The target is a transcriptional repressor from a Candidatus Woesearchaeota archaeon, possibly a single domain of it.

Target sequence: MGRQTSQKKILIDGIMQFNSFFDAYMLHKSISGKSRLSLATTYRFLNSMESEGRIHSYVCNSKKIYSLHEKSHSHFKCEKCGKVKHIKIKNLDFLAGILDDEICHFQIELSGKCSDCKGQDLKPKENHKHIDLSDNL

Starting minibinder: SLALIRRRARRRARTIRLPVEDLDTKEETVQDLRLREVRVRARRLSSGHRQIDIEFIFETGLVIQIPRILAQ

Here is the predicted structure of the unmutated complex.
Amino acid sequence: MGRQTSQKKILIDGIMQFNSFFDAYMLHKSISGKSRLSLATTYRFLNSMESEGRIHSYVCNSKKIYSLHEKSHSHFKCEKCGKVKHIKIKNLDFLAGILDDEICHFQIELSGKCSDCKGQDLKPKENHKHIDLSDNL
Amino acid sequence: SLALIRRRARRRARTIRLPVEDLDTKEETVQDLRLREVRVRARRLSSGHRQIDIEFIFETGLVIQIPRILAQ
């Protein structure tokens, strides 16, 4: 019980240092100075966490890649008032000519001024939490 | 590790068409946004995959960040 708890903490601490994608090998390497856990044990732990819904995986180039980040709706955050709108970007056609990679996963975040803050020149404002991206985009 | 690839917007105003759905109202809009700058950062993971960060900066002041694109 104590050994399992210590191993689990080392693995979790290793995962928490990634703000990006990682695979089992990357996690195993990142903890090798603190632990003699095998790569196989690292795989089993990641599978367990995924089955519990605590991390997410994606298949990319026939390999499993993990992330603490979930999918995949986007946010618009107003830089002036801090309001957040939940949105979905319908396609990635705008990346044509910028990236020629095959994309396995992505997440999009937007910021700027919402319509309420953009029109703050003495006009009355609606009190609803509706952010009109058409005026700010 | 981290490779910085920067791609300036051309002097002719490049317009990006952005189709957006509001998830609360289900309302869809399409915006033609004039691009000021694109910043691209890429790194290769030890798995061989690429992780790519893109930042679009538009003339209106809108910023679109696409962090952690997983690519092959």
């Amino acid at each position: 019980m104590g050994r399992q708890t210590s191993q689990k903490k080392i693995l979790i601490d290793g995962i928490m240092q990634f703000n990006s994608f990682f695979d089992a090998y990357m996690l195993h390497k990142s903890i090798s100075g603190k632990s003699r856990l095998s790569l196989a044990t690292t795989y089993r732990f990641l599978n367990s966490m995924e089955s519990e819904g605590r991390i997410h995986s994606y298949v990319c180039n026939s390999k499993k890649i993990y992330s603490l980040h979930e999918k995949s709706h986007s946010h618009f955050k107003c830089e002036k008032c801090g309001k957040v709108k939940h949105i979905k970007i319908k396609n990635l056609d705008f990346l044509a000519g910028i990236l020629d990679d095959e994309i396995c996963h992505f997440q999009i975040e937007l910021s700027g001024k919402c319509s309420d803050c953009k029109g703050q020149d003495l006009k009355p404002k609606e009190n609803h939490k509706h952010i009109d991206l058409s005026d700010n985009l | 590790s981290l490779a910085l690839i920067r791609r300036r917007a051309r002097r002719r105003a490049r317009t990006i068409r952005l189709p957006v759905e509001d998830l609360d109202t289900k309302e869809e809009t399409v915006q033609d946004l004039r691009l000021r700058e694109v910043r691209v950062r890429a790194r290769r993971l030890s798995s061989g995959h690429r992780q790519i960060d893109i930042e679009f900066i538009f003339e209106t002041g809108l910023v679109i960040q696409i962090p952690r694109i997983l690519a092959q």

All structures here are predicted, and every effect on binding reflects a model's assessment of the interface rather than a measurement.

The first variant, D24F, is predicted to strongly destabilize the complex relative to the starting design, which serves as the baseline. The binder's loop residue D24 only grazes target H86, and with phenylalanine there the binder cannot be placed reliably. So slight a contact does not explain the loss.

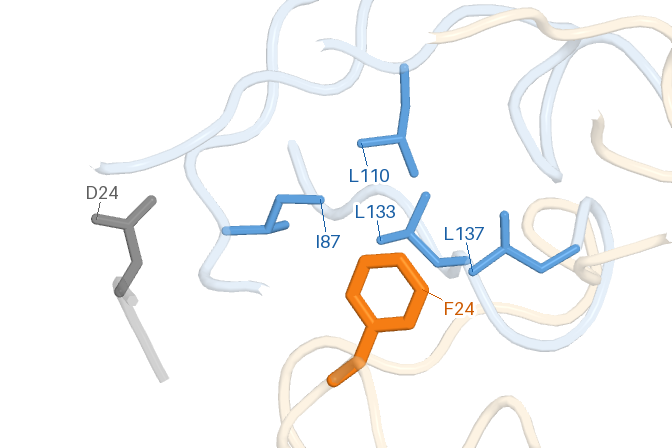
D24F laid onto the baseline pose, with the old side chain gray, the new one orange and target I87, L110, L133 and L137 blue. These views use one predicted model apiece and draw its polar contacts as dashes; the description keeps to bonds found in a majority of the models.

R50V+F56S is computed to be highly unfavorable. In the baseline's fourth strand, R50 forms a salt bridge with target D101, and F56 rests against target F94, L95 and I98. The variant gives up both a charge pair and a large nonpolar surface, and its pose is uncertain. Neither mutation can be blamed alone.

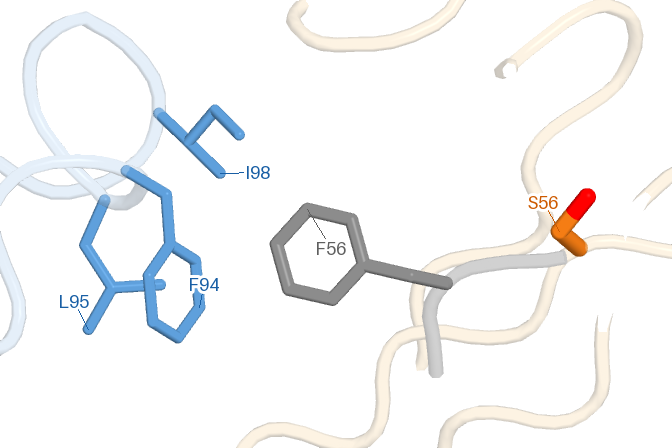
F56S laid onto the baseline pose, beside target F94, L95 and I98.

I69L is predicted to stabilize the complex and becomes the baseline. Isoleucine at this fifth-strand position meets only target I103, whereas leucine also reaches L99 and F106. The two side chains are the same size, so branching farther from the backbone probably fits this hydrophobic patch better.

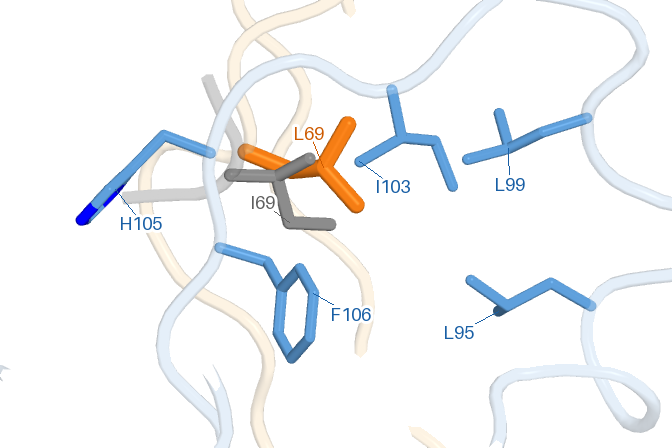
I69L among target L95, L99, I103, H105 and F106.

At the same position, L69E is computed to be very unfavorable. Glutamate keeps none of leucine's packing, the binder shifts, and its R50 loses the salt bridge to target D101. The likely cause is the cost of burying a charge among nonpolar side chains.

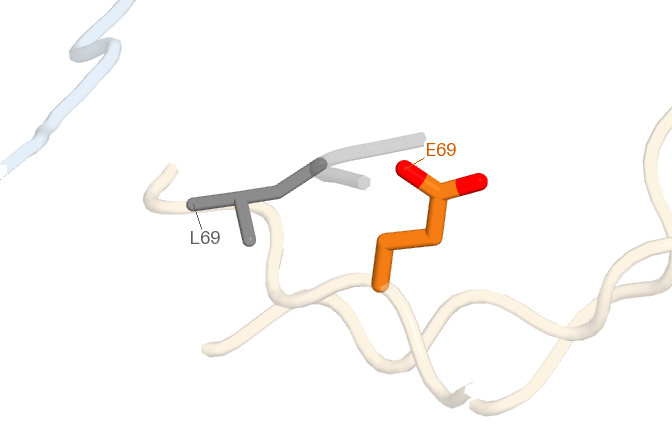
L69E, with the baseline binder laid onto the variant's pose.

F56M leaves predicted stability about the same. Methionine keeps the contact with target F94 but loses L95 and I98, while binder R14 gains a hydrogen bond to the backbone of target A96. A flexible hydrophobic side chain appears adequate here, though the baseline retains phenylalanine.

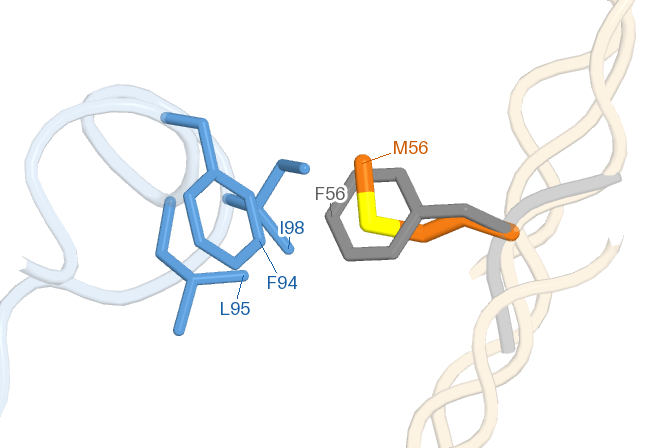
F56M beside target F94, L95 and I98.

E28Y, in the binder's second strand, is computed to be neutral and is not kept. A salt bridge with target K90 gives way to tyrosine packing against the same lysine, and one interaction may compensate for the other.

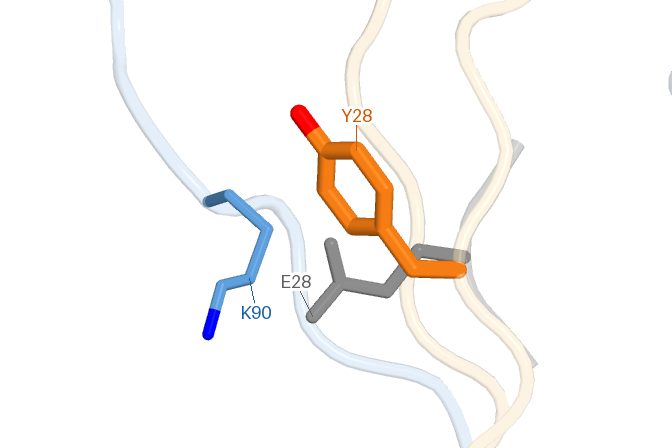
E28Y next to target K90.

S47Q makes no appreciable difference to predicted stability, so serine stays. This binder loop residue has no consistent partner in the baseline. Glutamine reaches target K63, and neighboring binder S46 gains a hydrogen bond to target D23, but these additions seem to bring little net benefit.

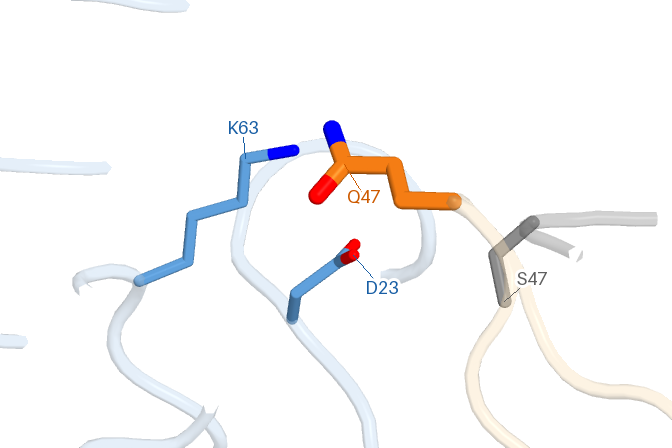
S47Q with target D23 and K63.

F56H is predicted to destabilize the complex severely. Histidine loses the packing against target F94, L95 and I98 and finds no lasting replacement. Since methionine is tolerated, the position seems to need hydrophobicity more than an aromatic ring.

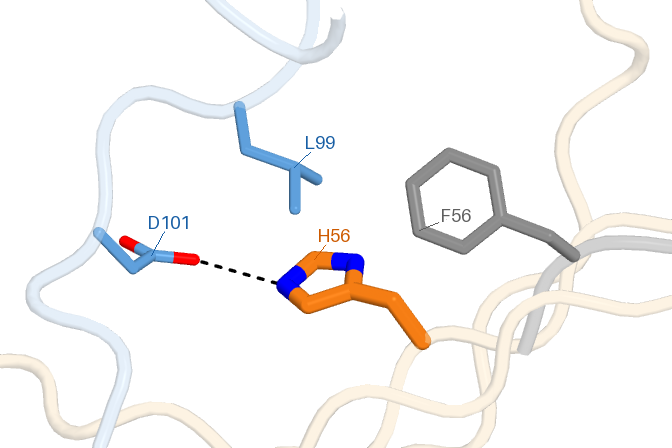
F56H near target L99 and D101, with the baseline binder laid onto the variant's pose.

The computed effect of E21D is negligible, and the baseline stands. The shorter acid in the binder's first strand preserves both the backbone hydrogen bond with target K88 and the salt bridge with K90, which suggests that side-chain length matters little here.

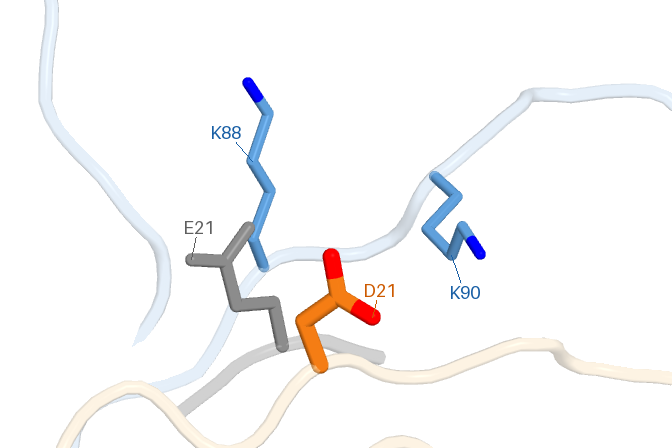
E21D alongside target K88 and K90.

L45R is predicted to be neutral and is not carried forward. In this baseline the third-strand leucine only brushes target F21, and arginine makes no persistent contact, so there is apparently little to lose.

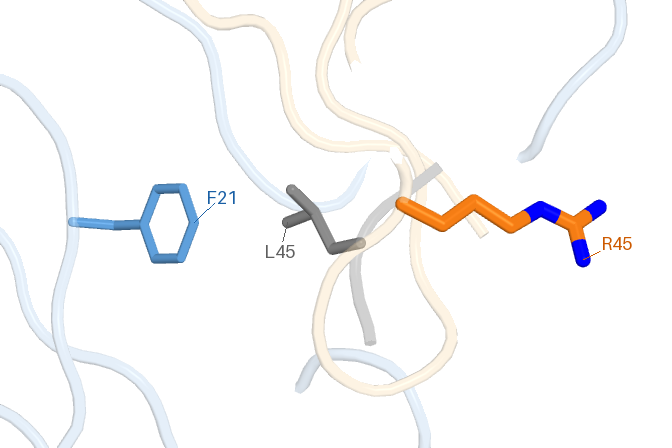
L45R near target F21.

With V20T, computed stability is essentially unchanged, and valine stays. This first-strand valine lies against target I87 and L133, while threonine only skims target residues I87 through K90. Its similar branched shape may preserve the strand despite the looser packing.

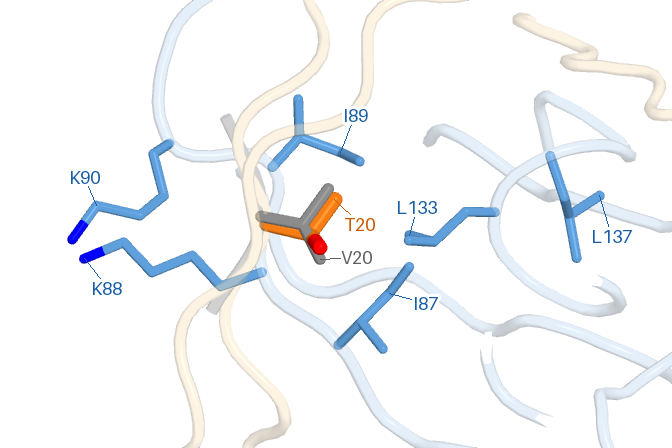
V20T with target I87 through K90, L133 and L137.

G61T is computed to be strongly unfavorable. The glycine, in the binder's fifth strand, lightly touches target S111 and G112. With threonine the binder moves, losing the backbone hydrogen bond from its V63 to target S111 and the packing of its I64 against target L110. A branched side chain may crowd this end of the strand pairing.

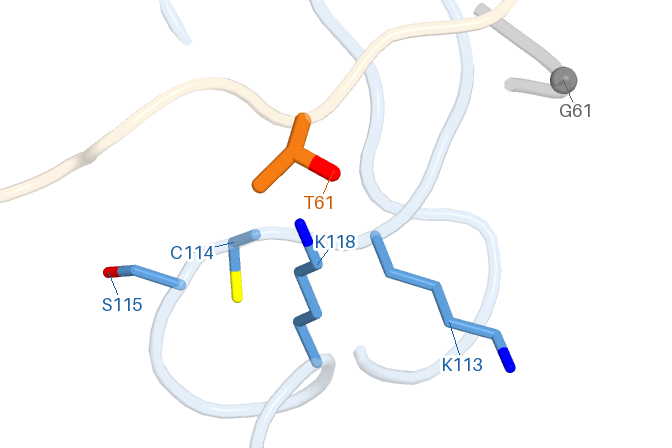
G61T near target K113, C114, S115 and K118, with the baseline binder laid onto the variant's pose.

P19D+I64H is predicted to destabilize the complex greatly. Local contacts survive: D19 in the first strand still meets target K90 and N91, adding a hydrogen bond to N91, and H64 in the fifth still meets target L110. However, the pose shifts and binder F56 loses target L95. Losing proline's rigidity or placing a polar ring against leucine could each contribute, but the two effects cannot be separated.

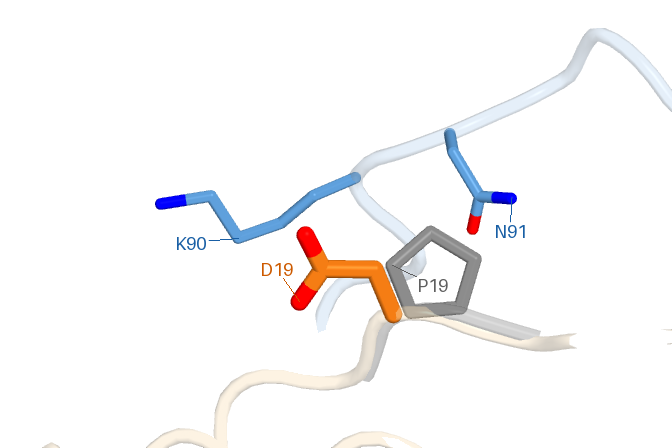
P19D beside target K90 and N91.

I66V+R68F is computed to be favorable, and both fifth-strand mutations join the baseline. Where R68 lies against target S20, F68 sits among target L95, L99, I103 and F106. V66 keeps target I108 and trades F94 for L95.

The end of the strand appears to slip in register. F68 takes over the patch that binder L69 held, and L69 moves to target F21, C60, I65, C104 and H105, the partners of binder L70 in the starting design. Filling the hydrophobic patch with an aromatic ring is a plausible source of the gain, although neither mutation is tested alone.

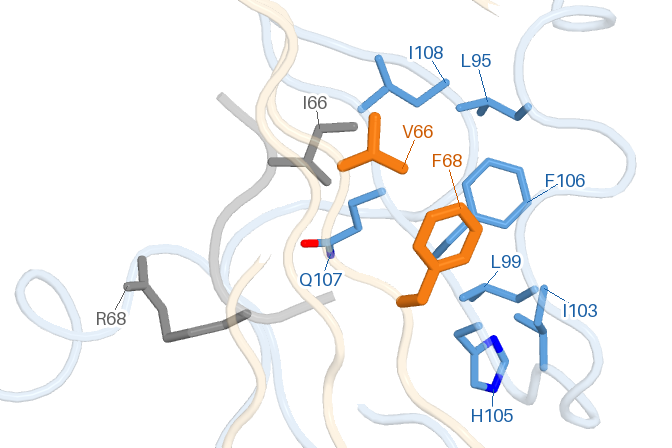
I66V+R68F among target L95, L99, I103, F106 and I108, with the preceding baseline laid onto the variant's pose.

G61D+L69N is predicted to destabilize the complex. D61 skims target S111 and G112 much as glycine does. N69 loses leucine's packing and its backbone pairing with target C104 and H105, instead hydrogen bonding to the backbone of target F21. Binder L45 also loses target F21, F22 and I65. The contacts point toward position 69, but G61D may share the cost.

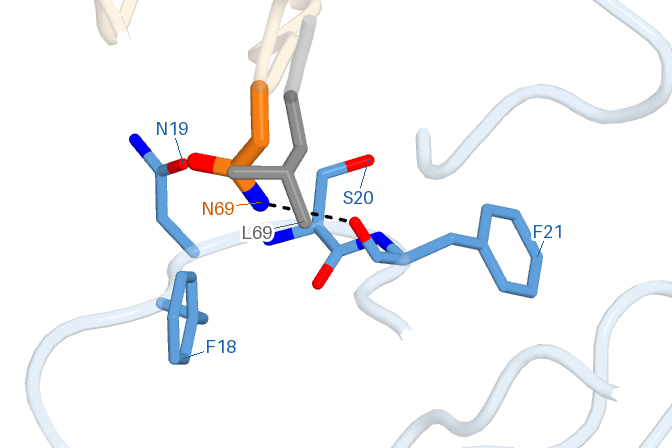
L69N near target F18, N19, S20 and F21, with the baseline binder laid onto the variant's pose.

S47L is computed to be favorable and is adopted. In the baseline carrying I66V+R68F, the serine's backbone hydrogen bonds to target D23 and K63. Leucine keeps the bond to D23 and packs against target D23, Y25 and K63. Nonpolar contact with the tyrosine ring may supply what glutamine did not, although S47Q was assessed on an earlier baseline.

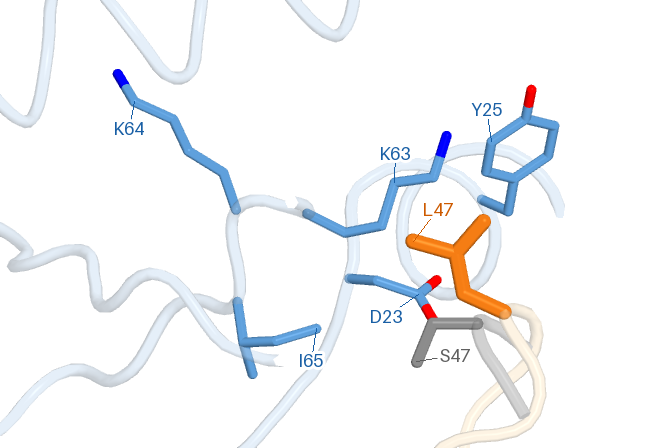
S47L with target D23, Y25, K63, K64 and I65.

L69Q is predicted to destabilize the complex sharply. Glutamine retains the backbone hydrogen bonds with target C104 and H105 and still touches F21 and I65, but it no longer packs against C60 and C104. Binder R43 also loses its hydrogen bond to the backbone of target F21. Strand pairing seems insufficient here without a nonpolar side chain.

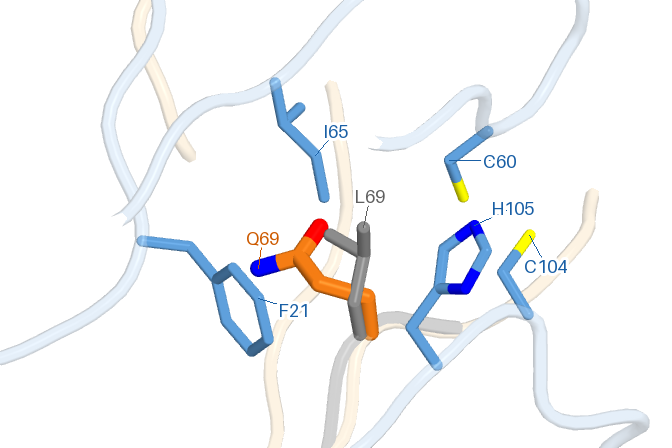
L69Q among target F21, C60, I65, C104 and H105.

The best design overall carries S47L+I66V+R68F+I69L. It is computed to be far more favorable than the start, and its interface is predicted with confidence.

Final sequence: SLALIRRRARRRARTIRLPVEDLDTKEETVQDLRLREVRVRARRLSLGHRQIDIEFIFETGLVIQVPFLLAQ

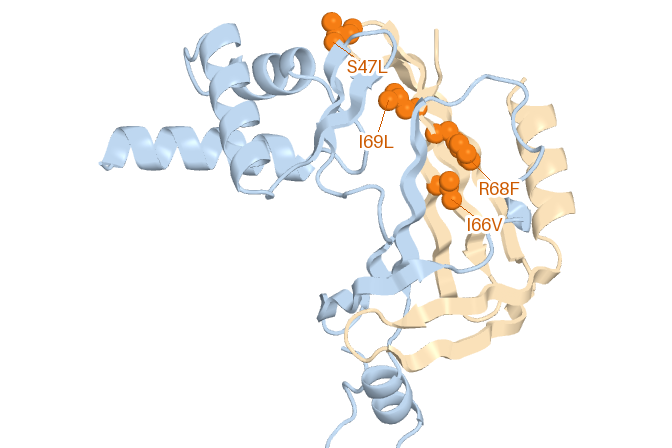
The final complex, with the target pale blue, the binder pale orange and side chains that differ from the start as orange spheres.

The predictions favor a binder that pairs with two stretches of target backbone. Binder P19, E21 and L23 hydrogen bond to target K90, K88 and H86, while binder V63, Q65, P67 and L69 run along target S111 to C104. Hydrophobic side chains fill in around this framework. Position 56 suits phenylalanine or methionine against target F94, and F68, together with V66, covers target L95, L99, I103, F106 and I108. Leucine is favored at 69, against target F21, C60 and I65, and at 47, against target Y25 and K63.

The predictions argue against polar or charged side chains at binder positions 56 and 69, threonine in place of G61, and phenylalanine at 24. Binder P19, R50 and I64 are safest retained, though each is changed only as part of a pair. The mutations tried at 20, 21, 28 and 45 are tolerated without predicted gain, but L45 packs more extensively after the apparent register change, so its tolerance may not carry over to the final design.